# Side-chain swaps in a minibinder against a HicA toxin

The target was a bacterial addiction module toxin of the HicA family. Its site combined a sheet surface, neighbouring loops and a helix rich in lysine and arginine.

Target sequence: MHKLKPLKPEKIVGALKKLGFTLVRQSGSHAVYRHSDGRWTTVSIHKGKDVSKGVLRKILKDVGLNMEGFKKYL

The 92-residue starting binder: SLYAEQIDRYWDMVDALWDKIEQKFEEADEEEEEEEEEEEDEEEEEILEQAFDILQYLWFILEEFLQAGGAGEDEIIIIEIRIQAIIILLLN

In silico complex, binder last:
């Protein structure tokens, strides 16, 4: 069962850091993370709000993983 | 000549468009729980993902131009075209 569920942005950022992504820009509530191999993605950081399923799906595509692979770093 | 102030304004517009796209995803998530028709949801999701891809590209080049102290006229034209494309995607 690998259904997408909303996740807190802190969990997503933690996983991105374990995957080797680093913060390259913070603008308001949006943070851009980039990997040395050229992959990059944007995480929305809103207090008290989870990242929606659609945005999470976009992040997974950007990093090249499915949810099962991404869960290893949560 | 380097258009640095205009690039800052584009940055603010890109941030606002990101928020609108995220709101549309949140609205789609709530509606999807009651619907079984996935074909329409998948089409809207593709449009929103396209808009995200363009916005991420704009953020990247806007950051590079700010680091360089601005951009030239040709680069500004490219930014304007891509912003217009996002606005069109979101209006449809």
């Amino acid at each position: 069962m690998h259904k997408l569920k909303p996740l807190k942005p802190e969990k997503i950022v933690g996983a991105l850091k374990k995957l080797g992504f680093t913060l390259v820009r913070q603008s308001g509530s949006h943070a851009v993370y980039r990997h040395s191999d050229g992959r990059w993605t944007t995480v929305s950081i809103h207090k008290g709000k989870d990242v929606s399923k659609g945005v999470l799906r976009k992040i997974l595509k950007d990093v090249g993983l499915n949810m099962e692979g991404f869960k290893k770093y949560l | 000549s380097l258009y640095a102030e205009q690039i800052d304004r584009y940055w603010d517009m890109v941030d606002a468009l990101w928020d609108k796209i995220e709101q549309k995803f949140e609205e789609a998530d709530e509606e999807e729980e009651e619907e079984e028709e996935e074909e329409e949801d998948e089409e809207e999701e593709e449009i929103l993902e396209q808009a995200f891809d363009i916005l991420q590209y704009l953020w990247f080049i806007l950051e590079e131009f700010l680091q360089a102290g601005g951009a030239g006229e040709d680069e500004i034209i490219i930014i304007e075209i891509r912003i217009q494309a996002i606005i069109i995607l979101l209006l449809n």

Every structure and binding verdict here came from computation, with nothing measured. Swaps were always made in the binder, and each variant was compared with its parent, the current lead.

## Round 1

Leucine went in place of Trp18 (helix 1) and phenylalanine in place of Trp59 (helix 2). Both tryptophans had touched target His30 and Thr42, and Trp59 also Ser27 and Val32.

The variant was predicted to bind better and became the lead. Leu18 kept target His30, Phe59 lost only Ser27, and binder Asp15 gained target Gly28 and Ser29. Less bulk perhaps let that loop settle closer.

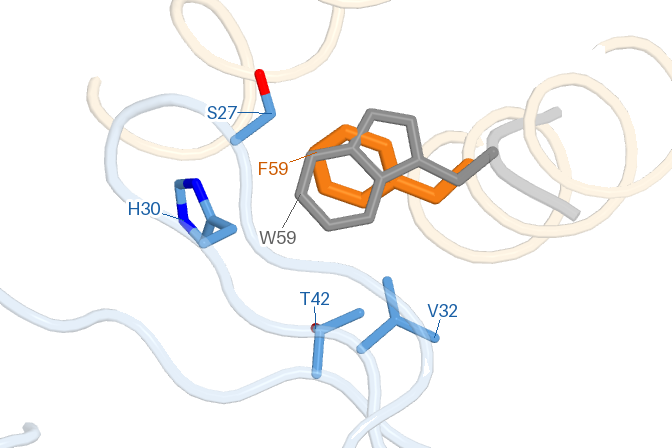
Phenylalanine (orange) in place of Trp59 (gray), with target Ser27, His30, Val32 and Thr42 (blue). Throughout, dashed lines are the polar contacts of just the one model drawn; the discussion ignores those that don't recur across predictions.

## Round 2

Glutamine went in place of Leu18 and Glu49, and aspartate in place of Glu22. Leu18 had touched target His30, Glu22 (helix 1) had hydrogen-bonded to His30 and Ser44, and Glu49 (helix 2) had paired with Lys61.

Predicted affinity afterwards: sharply reduced. No reliable complex emerged, so lost reach or charge remained a guess.

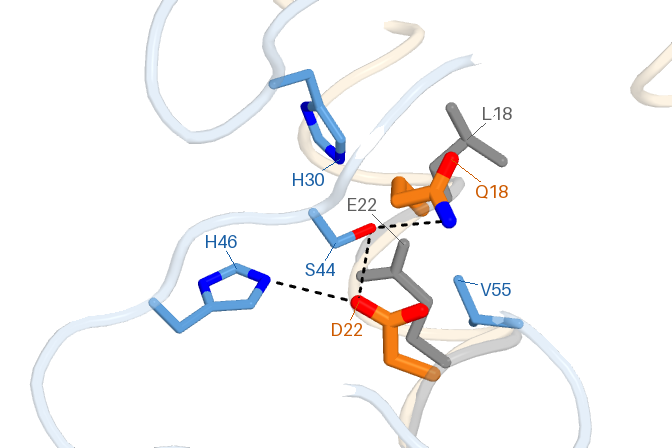
Aspartate in place of Glu22 and glutamine in place of Leu18, with target His30, Ser44, His46 and Val55.

## Round 3

Helix 1 took glutamate in place of Asp15 and glutamine in place of Glu22, both previously hydrogen-bonded to target His30.

Bottom line on this pair: poorer predicted binding. Glu15 bonded to target Ser27 and Ser29, and Gln22 kept Ser44, but both His30 partnerships lost their hydrogen bonds, a plausible cause.

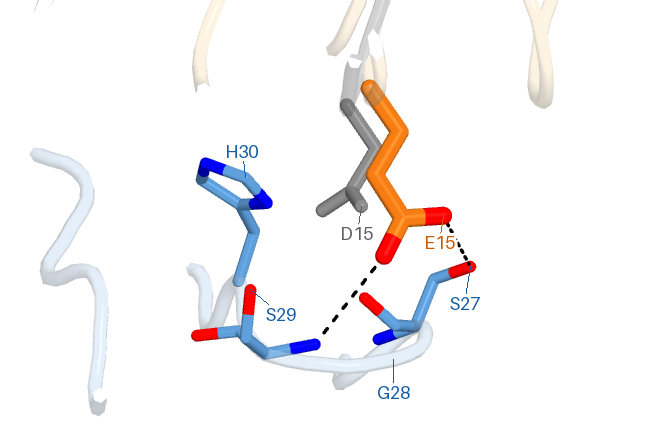
Glutamate in place of Asp15, with target Ser27 through His30.

## Round 4

Aspartate went in place of Gln23, a helix 1 residue without a steady target partner.

Given this swap, binding was expected to be about unaltered, and the lead stayed. Asp23 formed a salt bridge to target Lys49, perhaps too exposed to add much.

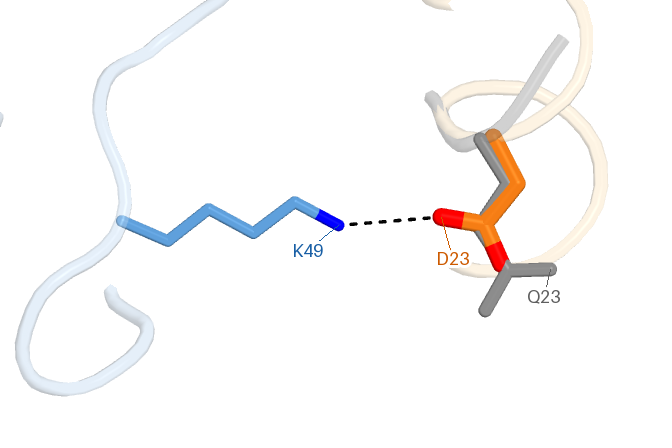
Aspartate in place of Gln23, with target Lys49.

## Round 5

Helix 1 took threonine in place of Asp15 and histidine in place of Phe25. Asp15 had held target Gly28 through His30, while Phe25 had covered Gly54 and Val55.

This variant was predicted to bind far worse. It could not be placed confidently, and neither swap could be singled out.

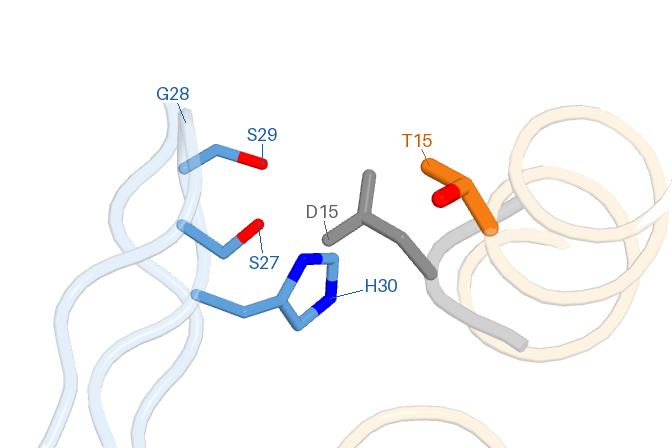
Threonine in place of Asp15, with target Ser27 through His30.

## Round 6

Glutamine went in place of Phe60 (helix 2), which had rested against target Arg34 and Trp40.

Computed affinity after the swap: improved, making this the lead. Gln60 kept target Trp40, which binder Glu63 now reached too. A flexible polar group may have suited this spot better than a ring.

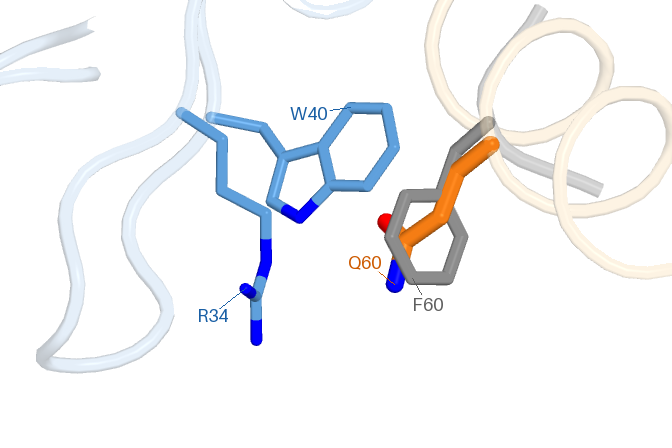
Glutamine in place of Phe60, with target Arg34 and Trp40.

## Round 7

Helix 2 took tryptophan in place of Asp53 and valine in place of Gln60. Asp53 had paired with target Lys58, near the like-charged Asp62, and Gln60 had touched Trp40.

Bottom line: much poorer predicted binding, without a trustworthy structure. Losing the salt bridge possibly contributed.

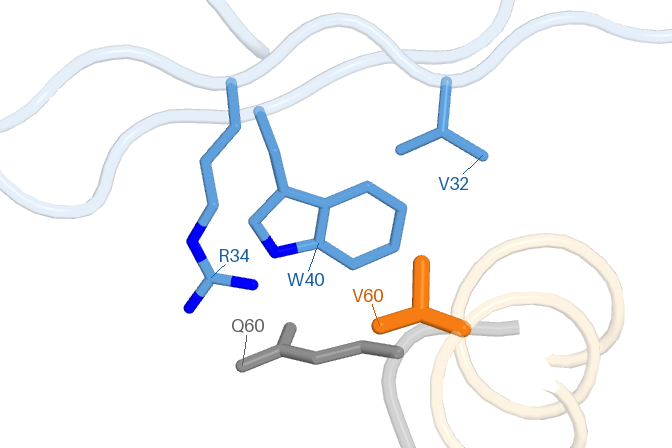
Valine in place of Gln60, with target Val32, Arg34 and Trp40.

## Round 8

Helix 2 took glutamine in place of Glu49, arginine in place of Asp53 and isoleucine in place of Leu66. Their target partners had included Lys61, Lys58 and Arg25, respectively.

Given these swaps, the model expected greatly diminished binding. The pose was uncertain, but adding positive charge opposite lysines plausibly hurt.

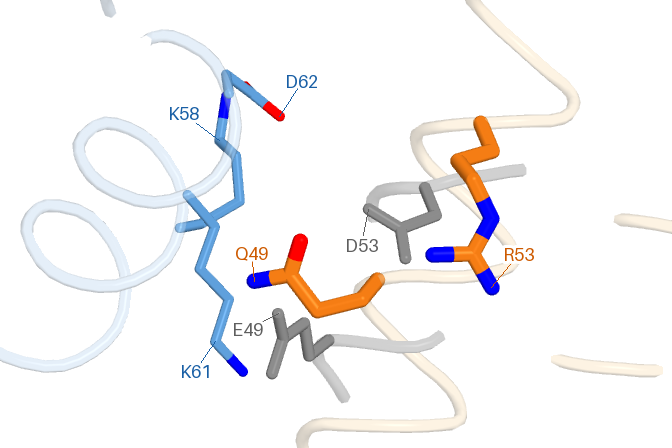
Glutamine in place of Glu49 and arginine in place of Asp53, with target Lys58, Lys61 and Asp62.

## Round 9

Helix 1 took threonine in place of Asp15 and tyrosine in place of Glu32. Asp15 had hydrogen-bonded to target Ser29 and His30, and Glu32 had paired with Lys53.

The variant bound far worse, by prediction. Thr15 only grazed target Ser27 and His30, and Tyr32 found no steady partner. Either lost anchor could have mattered.

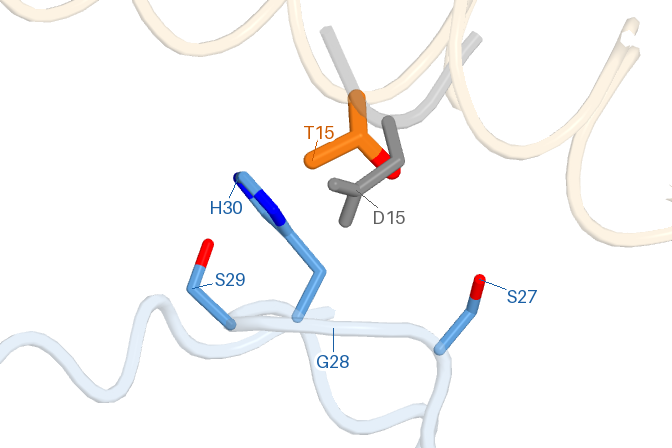
Threonine in place of Asp15, with target Ser27 through His30.

## Round 10

Glutamate went in place of Asp8 (helix 1), tyrosine in place of Glu45 and histidine in place of Phe52 (both helix 2). Asp8 had lacked steady contacts, Glu45 had paired with target Arg57, and Phe52 had touched target Val55 and Lys58.

Predicted affinity: improved, so all three were kept. Glu8 reached target Arg25, Tyr45 merely brushed the target helix, and His52 kept Lys58. Binder Glu42 and Glu49 took over target Arg57. The added salt bridges may have helped, though no swap was isolated.

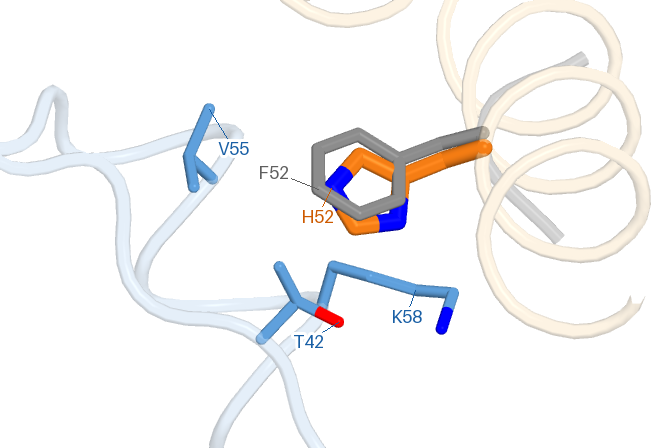
Histidine in place of Phe52, with target Thr42, Val55 and Lys58.

## Round 11

Tyrosine went in place of Phe25, which had covered target Gly54 and Val55.

Bottom line on tyrosine: poorer modelled binding. Its unchanged contacts offered no explanation, though a hydroxyl may have been costly against that nonpolar patch.

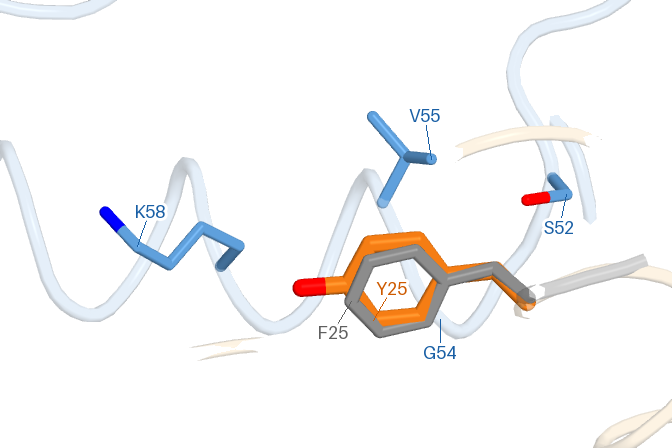
Tyrosine in place of Phe25, with target Ser52, Gly54, Val55 and Lys58.

## Round 12

Asparagine went in place of Asp19 (helix 1), aspartate in place of Glu49 and tyrosine in place of Phe59. On the target, Asp19 had bonded to His46, Glu49 had bridged Arg57 and Lys61, and Phe59 had covered His30, Val32 and Thr42.

Given this trio, expected binding was greatly diminished. Asn19 added target Ser29, Asp49 bridged Lys58 and Lys61, and Tyr59 kept only His30. Lost sheet packing and Arg57 bridges were plausible causes.

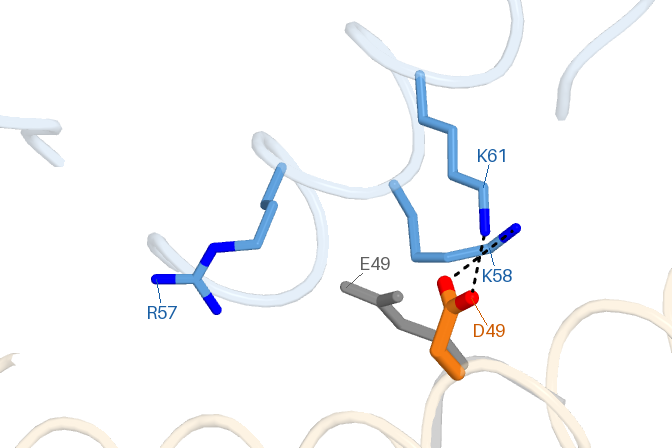
Aspartate in place of Glu49, with target Arg57, Lys58 and Lys61.

## Round 13

Helix 1 took phenylalanine in place of Trp11 and tryptophan in place of Leu18. Trp11 had touched target Arg25, Ser27 and Val32, and Leu18 had touched His30.

The variant was predicted to bind about equally and was not kept. Phe11 lost target Val32 while Trp18 gained Thr42, perhaps an even trade.

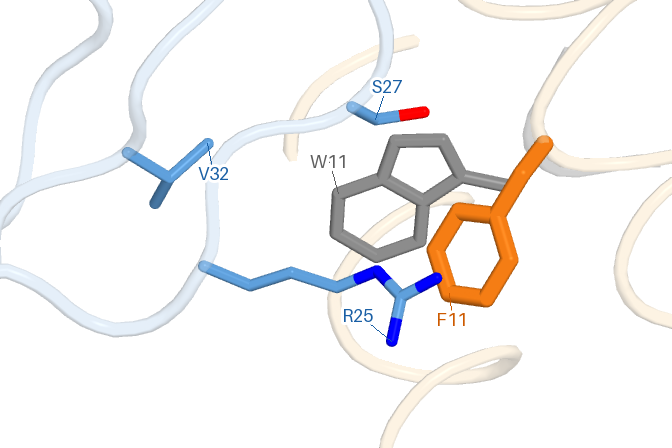
Phenylalanine in place of Trp11, with target Arg25, Ser27 and Val32.

## Round 14

Asparagine went in place of Phe25, the ring over target Gly54 and Val55.

Computed affinity afterwards: sharply reduced, with no dependable pose. A small polar amide probably could not replace the hydrophobic packing.

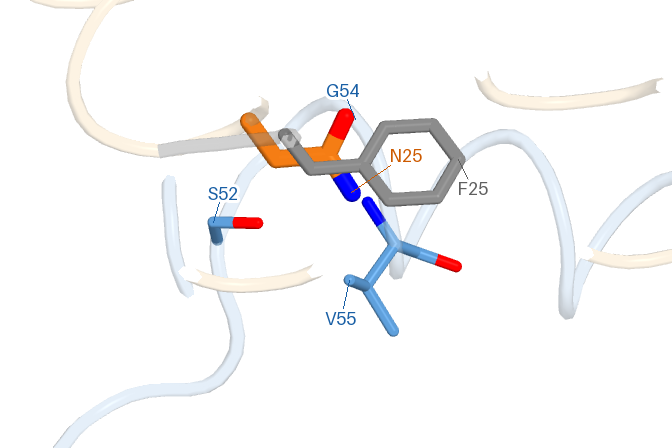
Asparagine in place of Phe25, overlaid on the earlier design's pose, with target Ser52, Gly54 and Val55.

## Round 15

Tryptophan alone went in place of Leu18, which had leaned on target His30.

Bottom line: much poorer predicted binding. Trp18 hydrogen-bonded to target His30 and Ser44, but binder Asp15 lost its bonds to the target backbone. Crowding seemed plausible, perhaps relieved in round 13 by the smaller binder Phe11.

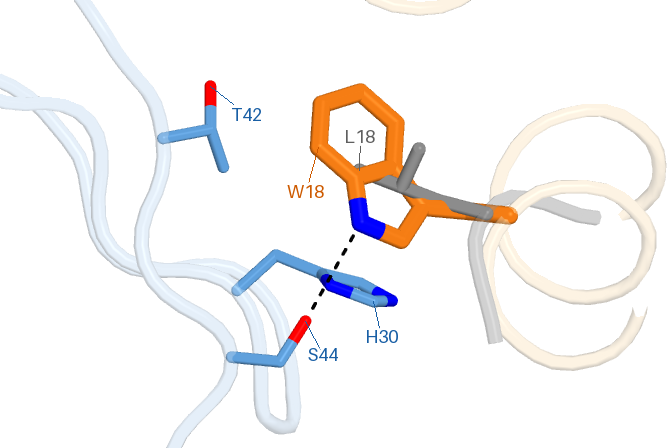
Tryptophan in place of Leu18, with target His30, Thr42 and Ser44.

## Round 16

Isoleucine went in place of Phe25 and valine in place of Glu63 (helix 2). Phe25 had covered target Gly54 and Val55, while Glu63 had touched target Val24 and paired with Arg25.

Given both swaps, the model expected improved binding, and this became the lead. Ile25 kept the same partners, and Val63 nestled against target Val24, Arg25 and Trp40. Nonpolar packing may have outweighed the lost salt bridge, but neither swap was tested alone.

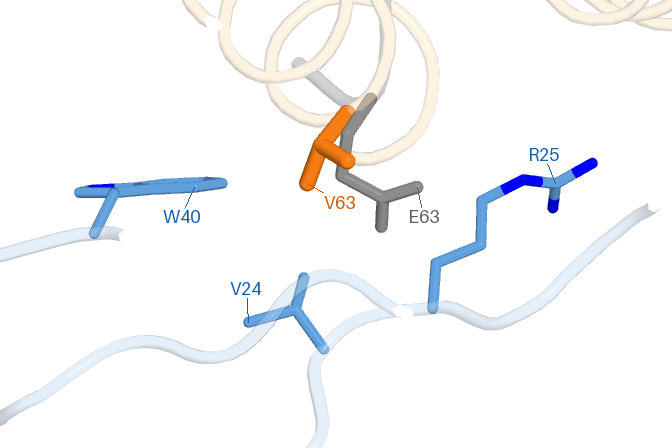
Valine in place of Glu63, with target Val24, Arg25 and Trp40.

## Round 17

Phenylalanine went in place of Trp11, which had touched target Arg25 and Val32 and bonded to the Ser27 backbone.

This variant was predicted to bind about equally, leaving the current lead in place. Phe11 kept only target Arg25, suggesting that the indole hydrogen bond was dispensable.

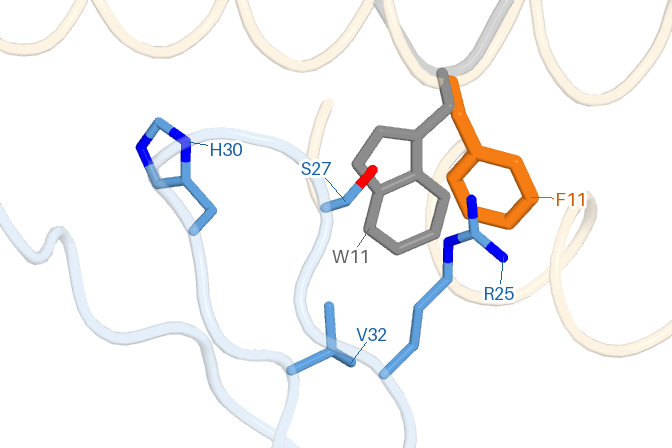
Phenylalanine in place of Trp11, with target Arg25, Ser27, His30 and Val32.

## What this target wanted

The round 16 design was the overall best, with a confidently modelled interface and far better predicted binding than the start. It carried Glu8, Leu18, Ile25, Tyr45, His52, Phe59, Gln60 and Val63.

Final sequence: SLYAEQIERYWDMVDALLDKIEQKIEEADEEEEEEEEEEEDEEEYEILEQAHDILQYLFQILVEFLQAGGAGEDEIIIIEIRIQAIIILLLN

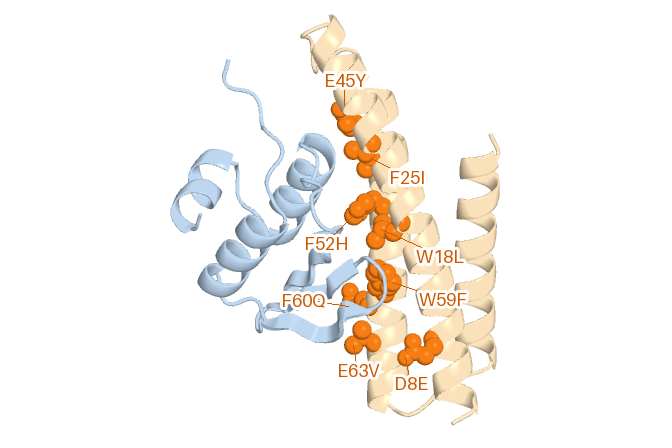
The final complex, with target pale blue, binder pale orange and changed side chains as orange spheres.

On binder helix 1, the predictions favored Asp15 and Glu22 hydrogen-bonding around target His30, an aromatic at position 11, leucine at 18, and a nonpolar residue at 25 over target Gly54 and Val55. On helix 2, they favored acids at 49 and 53 facing the target lysines, with Phe59, Gln60 and Val63 against the sheet. Several of these preferences rested on combined swaps.

The clearest predicted liabilities were polar groups at binder position 25 and tryptophan at 18 alongside Trp11. Every combination that altered binder Asp15, Glu22, Glu49 or Asp53 was also predicted to bind worse.